The site on this PRC-barrel domain-containing protein from Actinomycetota posed a problem of mixed chemistry. Nonpolar side chains on its strands lay beside loops bearing charges, an aromatic ring and exposed backbone, so a binder had to cover the former while accommodating the latter.

Target sequence: MRRLSEVAGTKVMSKASAQKMGKVERILLDVPPRRIVALQVGRDELVTWADVSGVGHDAVVVESEDRVRTATDAREERAMAGDFDWKHKLVLSDRGNELGEVVELEFDEVTGDLEAVQTTEGTVDAGRLHALGPYCLVVRHQDGTELPG

Starting design, a 71-residue minibinder: DIAEELEELEKKIKDLKPEERKKMKRIIKILAENNNEEALDEVFEIIADLGDGFMEVKEQLLKIWRKIRSQ

Here is the predicted structure of the unmutated complex.
Amino acid sequence: MRRLSEVAGTKVMSKASAQKMGKVERILLDVPPRRIVALQVGRDELVTWADVSGVGHDAVVVESEDRVRTATDAREERAMAGDFDWKHKLVLSDRGNELGEVVELEFDEVTGDLEAVQTTEGTVDAGRLHALGPYCLVVRHQDGTELPG
Amino acid sequence: DIAEELEELEKKIKDLKPEERKKMKRIIKILAENNNEEALDEVFEIIADLGDGFMEVKEQLLKIWRKIRSQ
């Protein structure tokens, strides 16, 4: 399990050429599917998670330079525009209650799946994430948790 | 019944940018027709997508939402 803040800004290396390709300019999230869908590696360029070979402490490794592309659908375009950025995102429950702001997101470094959201008011399991957009991150209410919502 | 609250919300959205007003009209339509859980899930997806225009209508929309959830 890794934190998004540990991956942001790290160098991106090509497995095929052993050359540095750039750095992680933006981690492209989406909810659904509640995971990292791509990494932005240039102004208009991304690599999908499927082509990420590994997330190390010093570098993100991608399969090759030829896997870099531009956005091809509306969700990718919105992610590239910052609509799904996570830092300080307002957290709102599906009952209309505010649960603070996103401090950190934890993810599975193998799958890219989100595992937990740390908010200024507590932790929310990623299974509760319903929607993410420019205004807020919506989570489902759940009784019996640290932060029911 | 949320009809009065929806009417007030319609008044508040008139000054929104066209893009934001379109999203809010979709929300109003969903809330007016049938408030089942699937319809309300779509409302929250749209709410997450709202930009700065949501601040103009935030309190009215959350008031409607809380009323629906208390039923």
């Amino acid at each position: 399990m890794r934190r998004l803040s540990e991956v942001a800004g790290t160098k991106v290396m090509s497995k095929a050429s052993a050359q540095k390709m750039g750095k992680v300019e933006r981690i492209l999230l989406d909810v659904p599917p509640r995971r990292i869908v791509a990494l932005q590696v240039g102004r208009d360029e991304l690599v999908t998670w499927a082509d990420v070979s590994g997330v190390g402490h010093d570098a993100v490794v991608v399969e090759s330079e030829d896997r870099v592309r531009t956005a091809t659908d509306a969700r990718e375009e919105r992610a590239m525009a910052g609509d799904f950025d996570w830092k300080h995102k307002l957290v709102l429950s599906d009952r209309g209650n505010e649960l603070g702001e996103v401090v950190e997101l934890e993810f599975d470094e193998v799958t890219g799946d989100l595992e937990a959201v740390q908010t200024t008011e507590g932790t929310v399991d990623a299974g509760r994430l319903h929607a993410l957009g420019p205004y807020c991150l919506v989570v489902r209410h759940q009784d019996g948790t640290e932060l029911p919502g | 019944d949320i009809a009065e609250e929806l009417e007030e919300l319609e008044k508040k959205i008139k000054d929104l940018k066209p893009e934001e007003r379109k999203k809010m009209k979709r929300i109003i339509k969903i809330l007016a027709e049938n408030n089942n859980e699937e319809a309300l899930d779509e409302v929250f997806e749209i709410i997450a997508d709202l930009g700065d225009g949501f601040m103009e209508v935030k309190e009215q929309l959350l008031k409607i939402w809380r009323k629906i959830r208390s039923q």

All structures were computed, and the effect of each change was inferred from prediction rather than measured. Each round modified the running best, initially the starting design, and was judged against it. Headings and changes refer to binder residues.

## Round 1: Phe54 and Lys58

Phe54→Val altered a loop residue resting on target Tyr135, while Lys58→Tyr removed a salt bridge from helix 4 to target Glu98. The calculation was indifferent, and neither was kept. Val54 had no steady contact, but Tyr58 packed against target Leu92 and Tyr135, perhaps offsetting the losses.

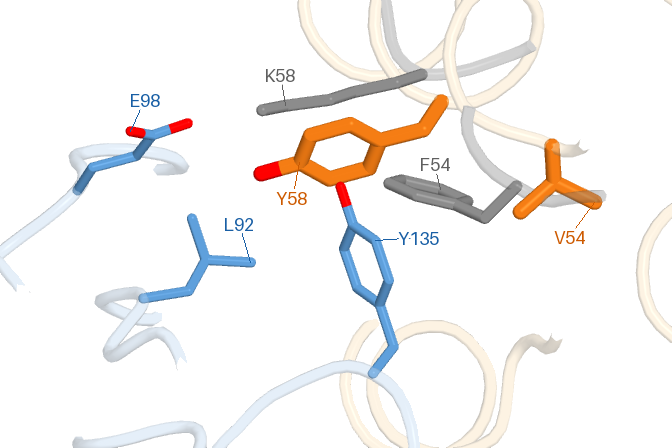
Lys58→Tyr and Phe54→Val near target Leu92, Glu98 and Tyr135, with old side chains gray, new ones orange and target residues blue. The close-ups each come from a single predicted structure, whose polar contacts are dashed; the text goes by what most predictions agree on, which may be fewer bonds.

## Round 2: Asp41 and Leu62

Asp41→Ser was paired with Leu62→Lys. Asp41, in helix 3, had packed against target His130, made a backbone hydrogen bond with it and formed a salt bridge with Arg140; Leu62 only grazed target Gly96. No net effect was predicted, and the running best stood. Ser41 hydrogen-bonded to target Asp94 instead and Lys62 found no steady partner, suggesting that the salt bridge was replaceable.

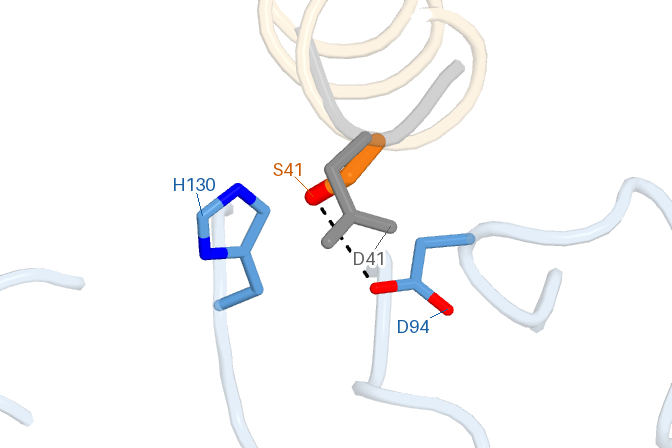
Asp41→Ser near target Asp94 and His130, with the old binder laid onto the new pose.

## Round 3: Ala48 and Arg69

Ala48→Tyr enlarged a helix 3 residue that touched target Ala131 and shared a backbone hydrogen bond with Tyr135. Arg69→His altered a helix 4 residue that just reached target Asp94. The calculation disfavored the pair, which was dropped. No reliable pose emerged; crowding at position 48 was plausible, though either change could have been responsible.

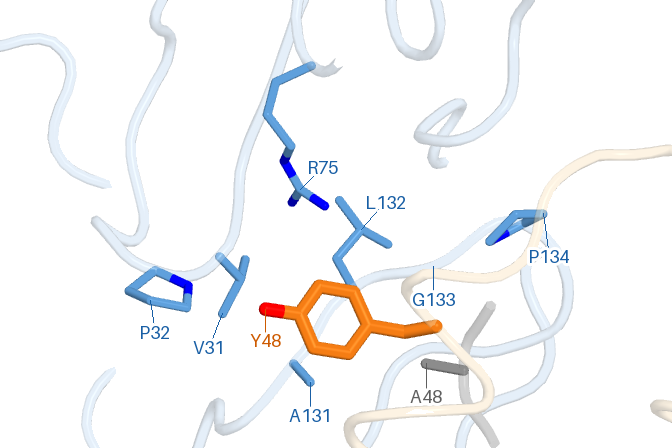
Ala48→Tyr near target Ala131, Leu132, Gly133 and Pro134.

## Round 4: Met55

Met55→Leu introduced branching in helix 4, where methionine brushed target Tyr135. The prediction hardly moved, and methionine stayed. Leucine packed against the ring, apparently without adding much.

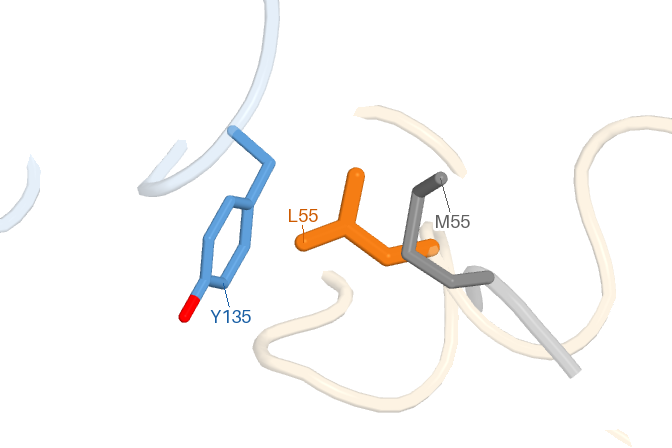
Met55→Leu beside target Tyr135.

## Round 5: Phe44

Phe44→Gln put an amide in place of a helix 3 ring lying against target Asp94 and Val138. This was expected to hurt and was discarded. The binder could not be placed confidently, possibly because an amide made a poor cover for the nonpolar valine.

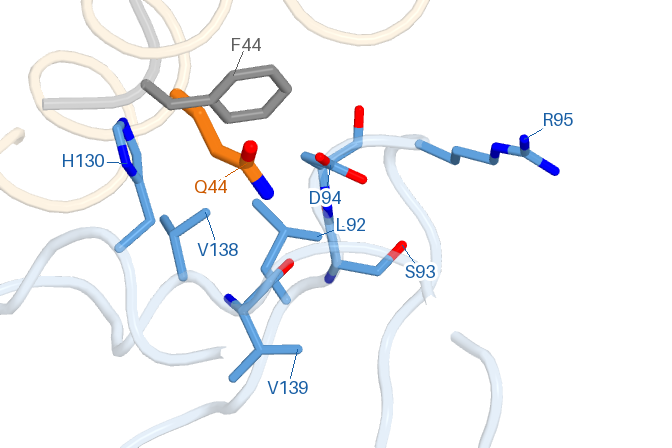
Phe44→Gln laid onto the earlier pose, near target Leu92, Asp94 and Val138.

## Round 6: Asp41 and Phe44

Asp41→Leu gave up the salt bridge to target Arg140, and Phe44→Met placed a flexible chain where the ring met target Asp94 and Val138. Strongly favored by the calculation, the pair became the running best. Leu41 packed on target His130, Met44 retained both of the ring's partners, and binder Arg66 gained packing on target Gly96. Removing a carboxylate near Asp94 or achieving a closer nonpolar fit might have helped, but the contributions could not be separated.

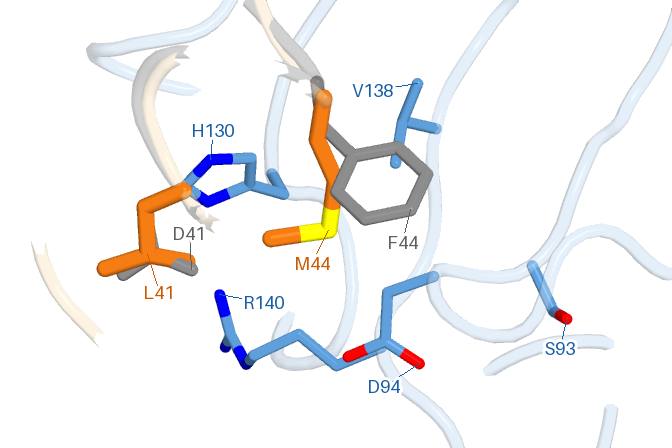
Phe44→Met and Asp41→Leu near target Asp94, His130, Val138 and Arg140.

## Round 7: Glu45 and Gly51

Glu45→Arg reversed a helix 3 charge lying against target His130, and Gly51→Pro altered a loop position without steady target contact. Together they were expected to help, and both were carried forward. Arg45 still touched His130, while binder Lys58 lost its polar links to target Glu98 and Tyr135. These contacts did not explain the gain, although proline may have stiffened the loop.

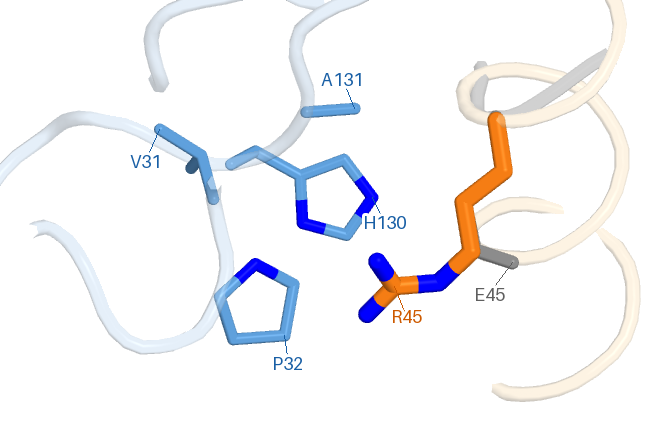
Glu45→Arg near target His130 and Ala131.

## Round 8: Met44 and Ile47

Met44→Gln and Ile47→Asn made two helix 3 residues polar; the first had covered target Asp94 and Val138, the second Tyr135. The calculation strongly disfavored this variant, and it was set aside. No dependable pose was found. Glutamine's earlier result suggested a need for nonpolar packing at position 44, leaving the asparagine's share unknown.

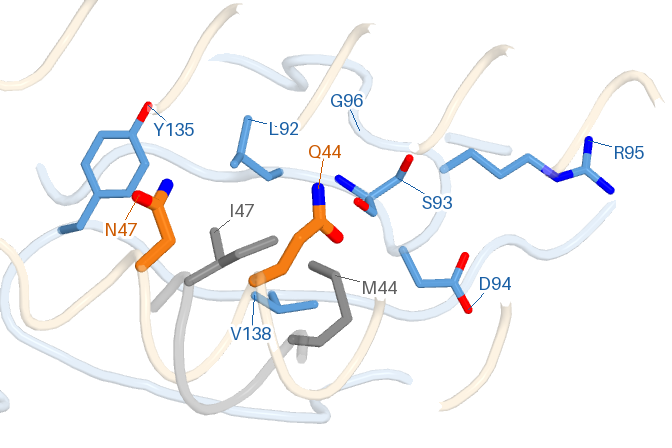
Met44→Gln and Ile47→Asn laid onto the earlier pose, near target Asp94, Tyr135 and Val138.

## Round 9: Leu41 and Ala48

Leu41→Phe added bulk against target His130, and Ala48→Leu did so beside target Ala131 and Tyr135. The pair was expected to hurt badly and went no further. The pose became uncertain. Leucine may have held the binder's backbone away from Tyr135, although the phenylalanine could also have interfered.

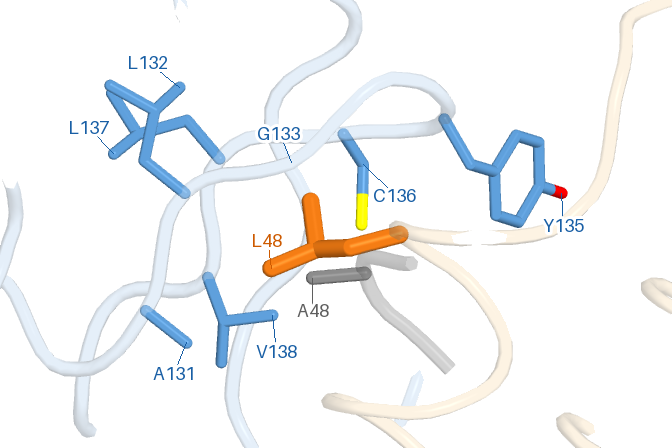
Ala48→Leu laid onto the earlier pose, near target Ala131, Tyr135 and Cys136.

## Round 10: Ala48 and Leu50

Ala48→Tyr was combined with Leu50→Tyr in the adjoining loop. Both original residues made backbone hydrogen bonds with target Tyr135. The combination was heavily disfavored and was not retained. Again the binder had no convincing placement. Each enlargement of Ala48 had now accompanied a setback, consistent with limited room, though none was tested alone.

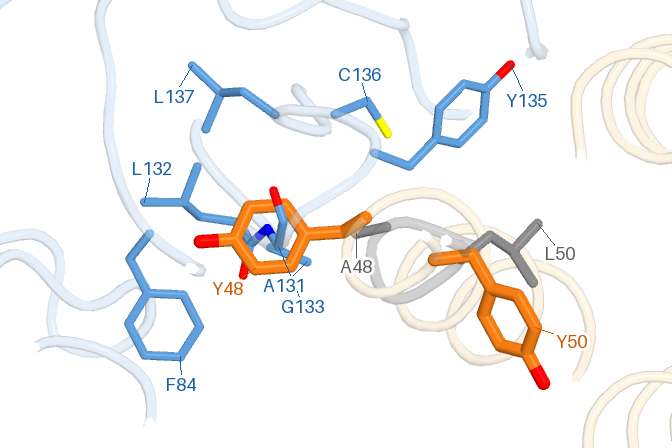
Ala48→Tyr and Leu50→Tyr laid onto the earlier pose, near target Ala131, Gly133 and Tyr135.

## Round 11: Trp65

Trp65→Phe shrank a helix 4 ring that packed on target Asp94 and Arg95 and donated a hydrogen bond to the Asp94 backbone. The change was expected to help greatly and entered the running best. Phe65 lay against target Arg95 and Gly96, binder Leu41 reached target Asp94, and Met44 added target Leu92 and Gly96. The smaller ring probably let both helices settle around this loop, outweighing the lost hydrogen bond.

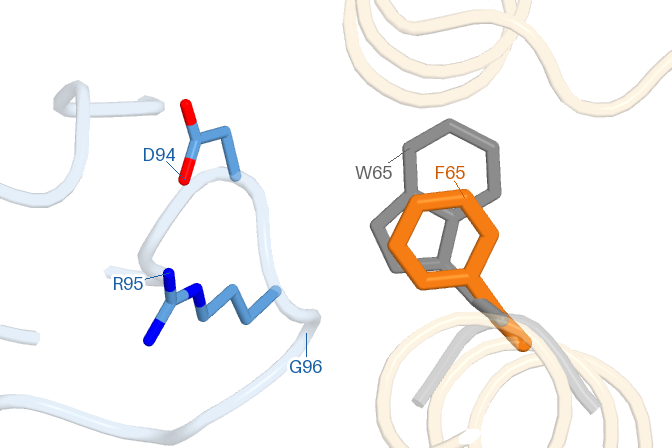
Trp65→Phe beside target Asp94, Arg95 and Gly96.

## Round 12: Met55

Met55→Leu was tried again, with methionine now packed against target Tyr135. The calculation showed no preference, so methionine remained. This time leucine made no steady contact. As neither gaining nor losing this packing had mattered, it appeared peripheral.

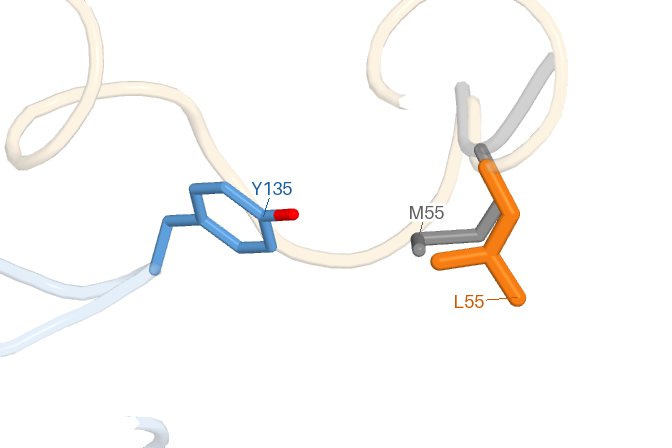
Met55→Leu near target Tyr135.

## Round 13: Arg45 and Lys58

Arg45→Tyr and Lys58→Met removed two positive charges from residues now resting on target Ala131 and Tyr135, respectively. The predicted outcome was essentially unchanged, and neither was adopted. Both replacements kept those partners. Binder Asp52 and Phe54 gained contacts with target Pro134 and Tyr135, while Met44 lost target Gly96 and Met55 lost Tyr135. Neither charge seemed essential.

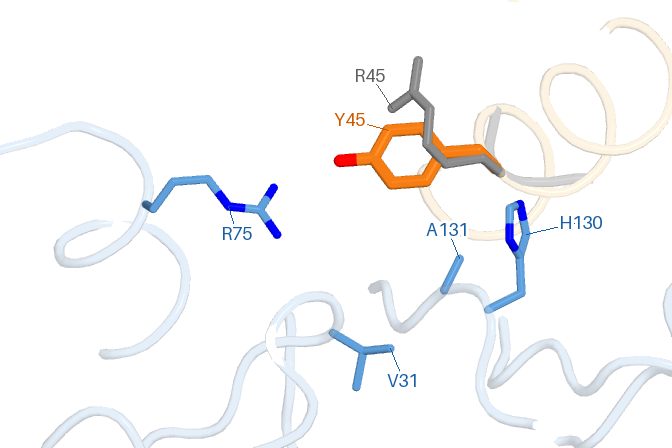
Arg45→Tyr near target His130 and Ala131.

## Round 14: Met44

Met44→Arg introduced a charge where methionine contacted target Leu92, Asp94, Gly96 and Val138. It was sharply disfavored by the calculation, and Met44 was retained. No trustworthy pose remained. Despite the nearby aspartate, burying a large charged group against leucine and valine was probably too costly, echoing the glutamine result.

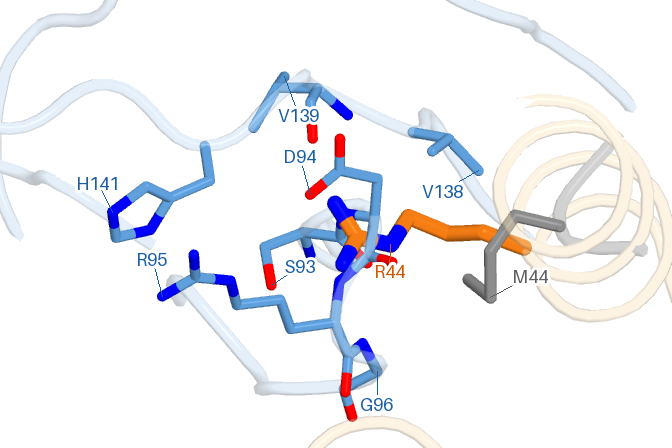
Met44→Arg laid onto the earlier pose, near target Asp94, Gly96 and Val138.

## Round 15: Arg45

Arg45→Trp placed an indole where arginine touched target Ala131. This was expected to hurt, so arginine stayed. Trp45 reached target Val31, Pro32 and Arg75 as well as Ala131, but binder Met44 lost target Gly96. That loss had also occurred harmlessly in round 13, so the contacts offered no clear explanation; the indole may simply have been too bulky.

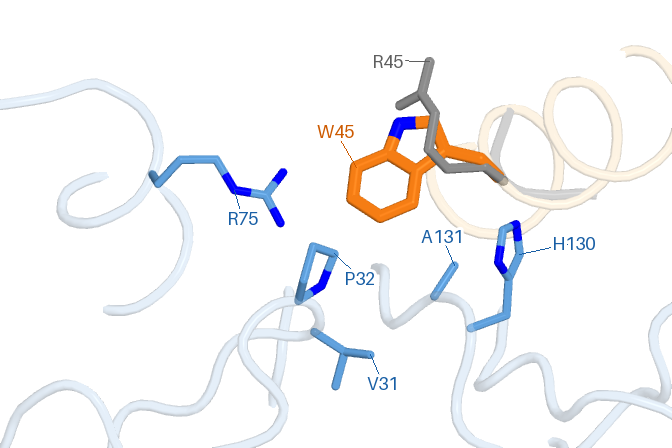
Arg45→Trp near target Val31, Pro32, Arg75 and Ala131.

## Round 16: Arg69

Arg69→Lys preserved the charge of a residue that now formed a salt bridge with target Asp94, hydrogen-bonded to its backbone and packed on Arg95. The calculation strongly disfavored the change, which was not kept. Lys69 retained only the Arg95 contact. Binder Met44 and Met55 also lost packing, although Glu37 no longer sat close to the like-charged target Asp94. Lysine's shorter chain and single amino group apparently could not engage side chain and backbone together as guanidinium had.

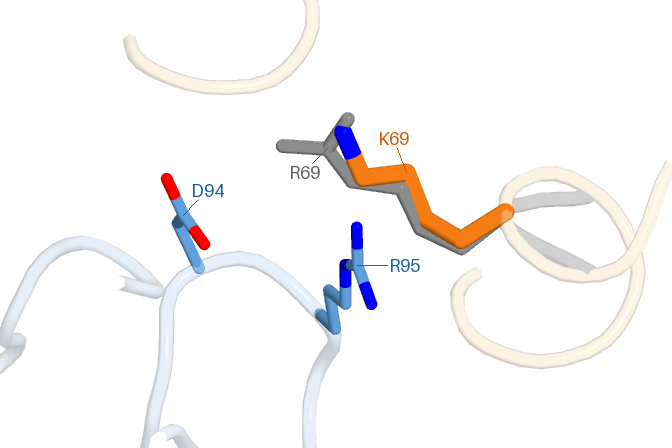
Arg69→Lys beside target Asp94 and Arg95.

## What the target wanted from a binder

The best design overall came from round 11 and carried Asp41→Leu, Phe44→Met, Glu45→Arg, Gly51→Pro and Trp65→Phe. Its interface was confidently predicted, and the calculation favored it greatly over the start.

Final design: DIAEELEELEKKIKDLKPEERKKMKRIIKILAENNNEEALLEVMRIIADLPDGFMEVKEQLLKIFRKIRSQ

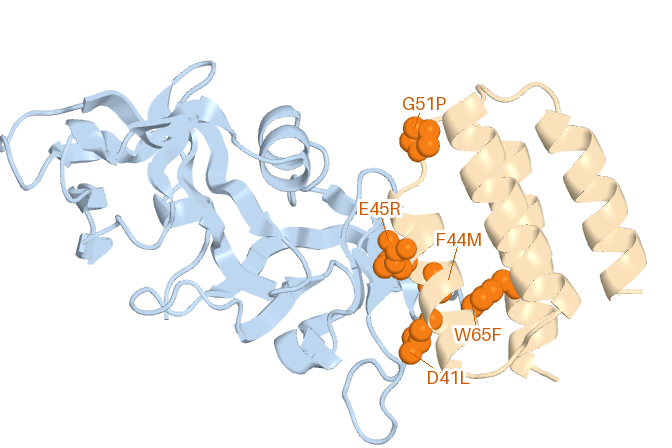
The final complex, with the target pale blue, the binder pale orange and side chains differing from the start as orange spheres.

The predictions favored a nonpolar core on helix 3, with methionine at binder position 44 over target Leu92 and Val138, accompanied by leucine at 41 against target His130. Along the target's Asp94–Gly96 loop, they preferred phenylalanine to tryptophan at binder position 65 and arginine to lysine at 69. Beside target Tyr135, they supported keeping binder Ala48 small and preserving Ile47 and the backbone hydrogen bonds from positions 48 and 50, although this evidence came from paired changes.

Binder positions 55 and 58 appeared tolerant, and 45 accepted arginine or tyrosine. The calculations argued against polar or charged side chains at 44, tryptophan at 45 and, less certainly, added bulk at 48.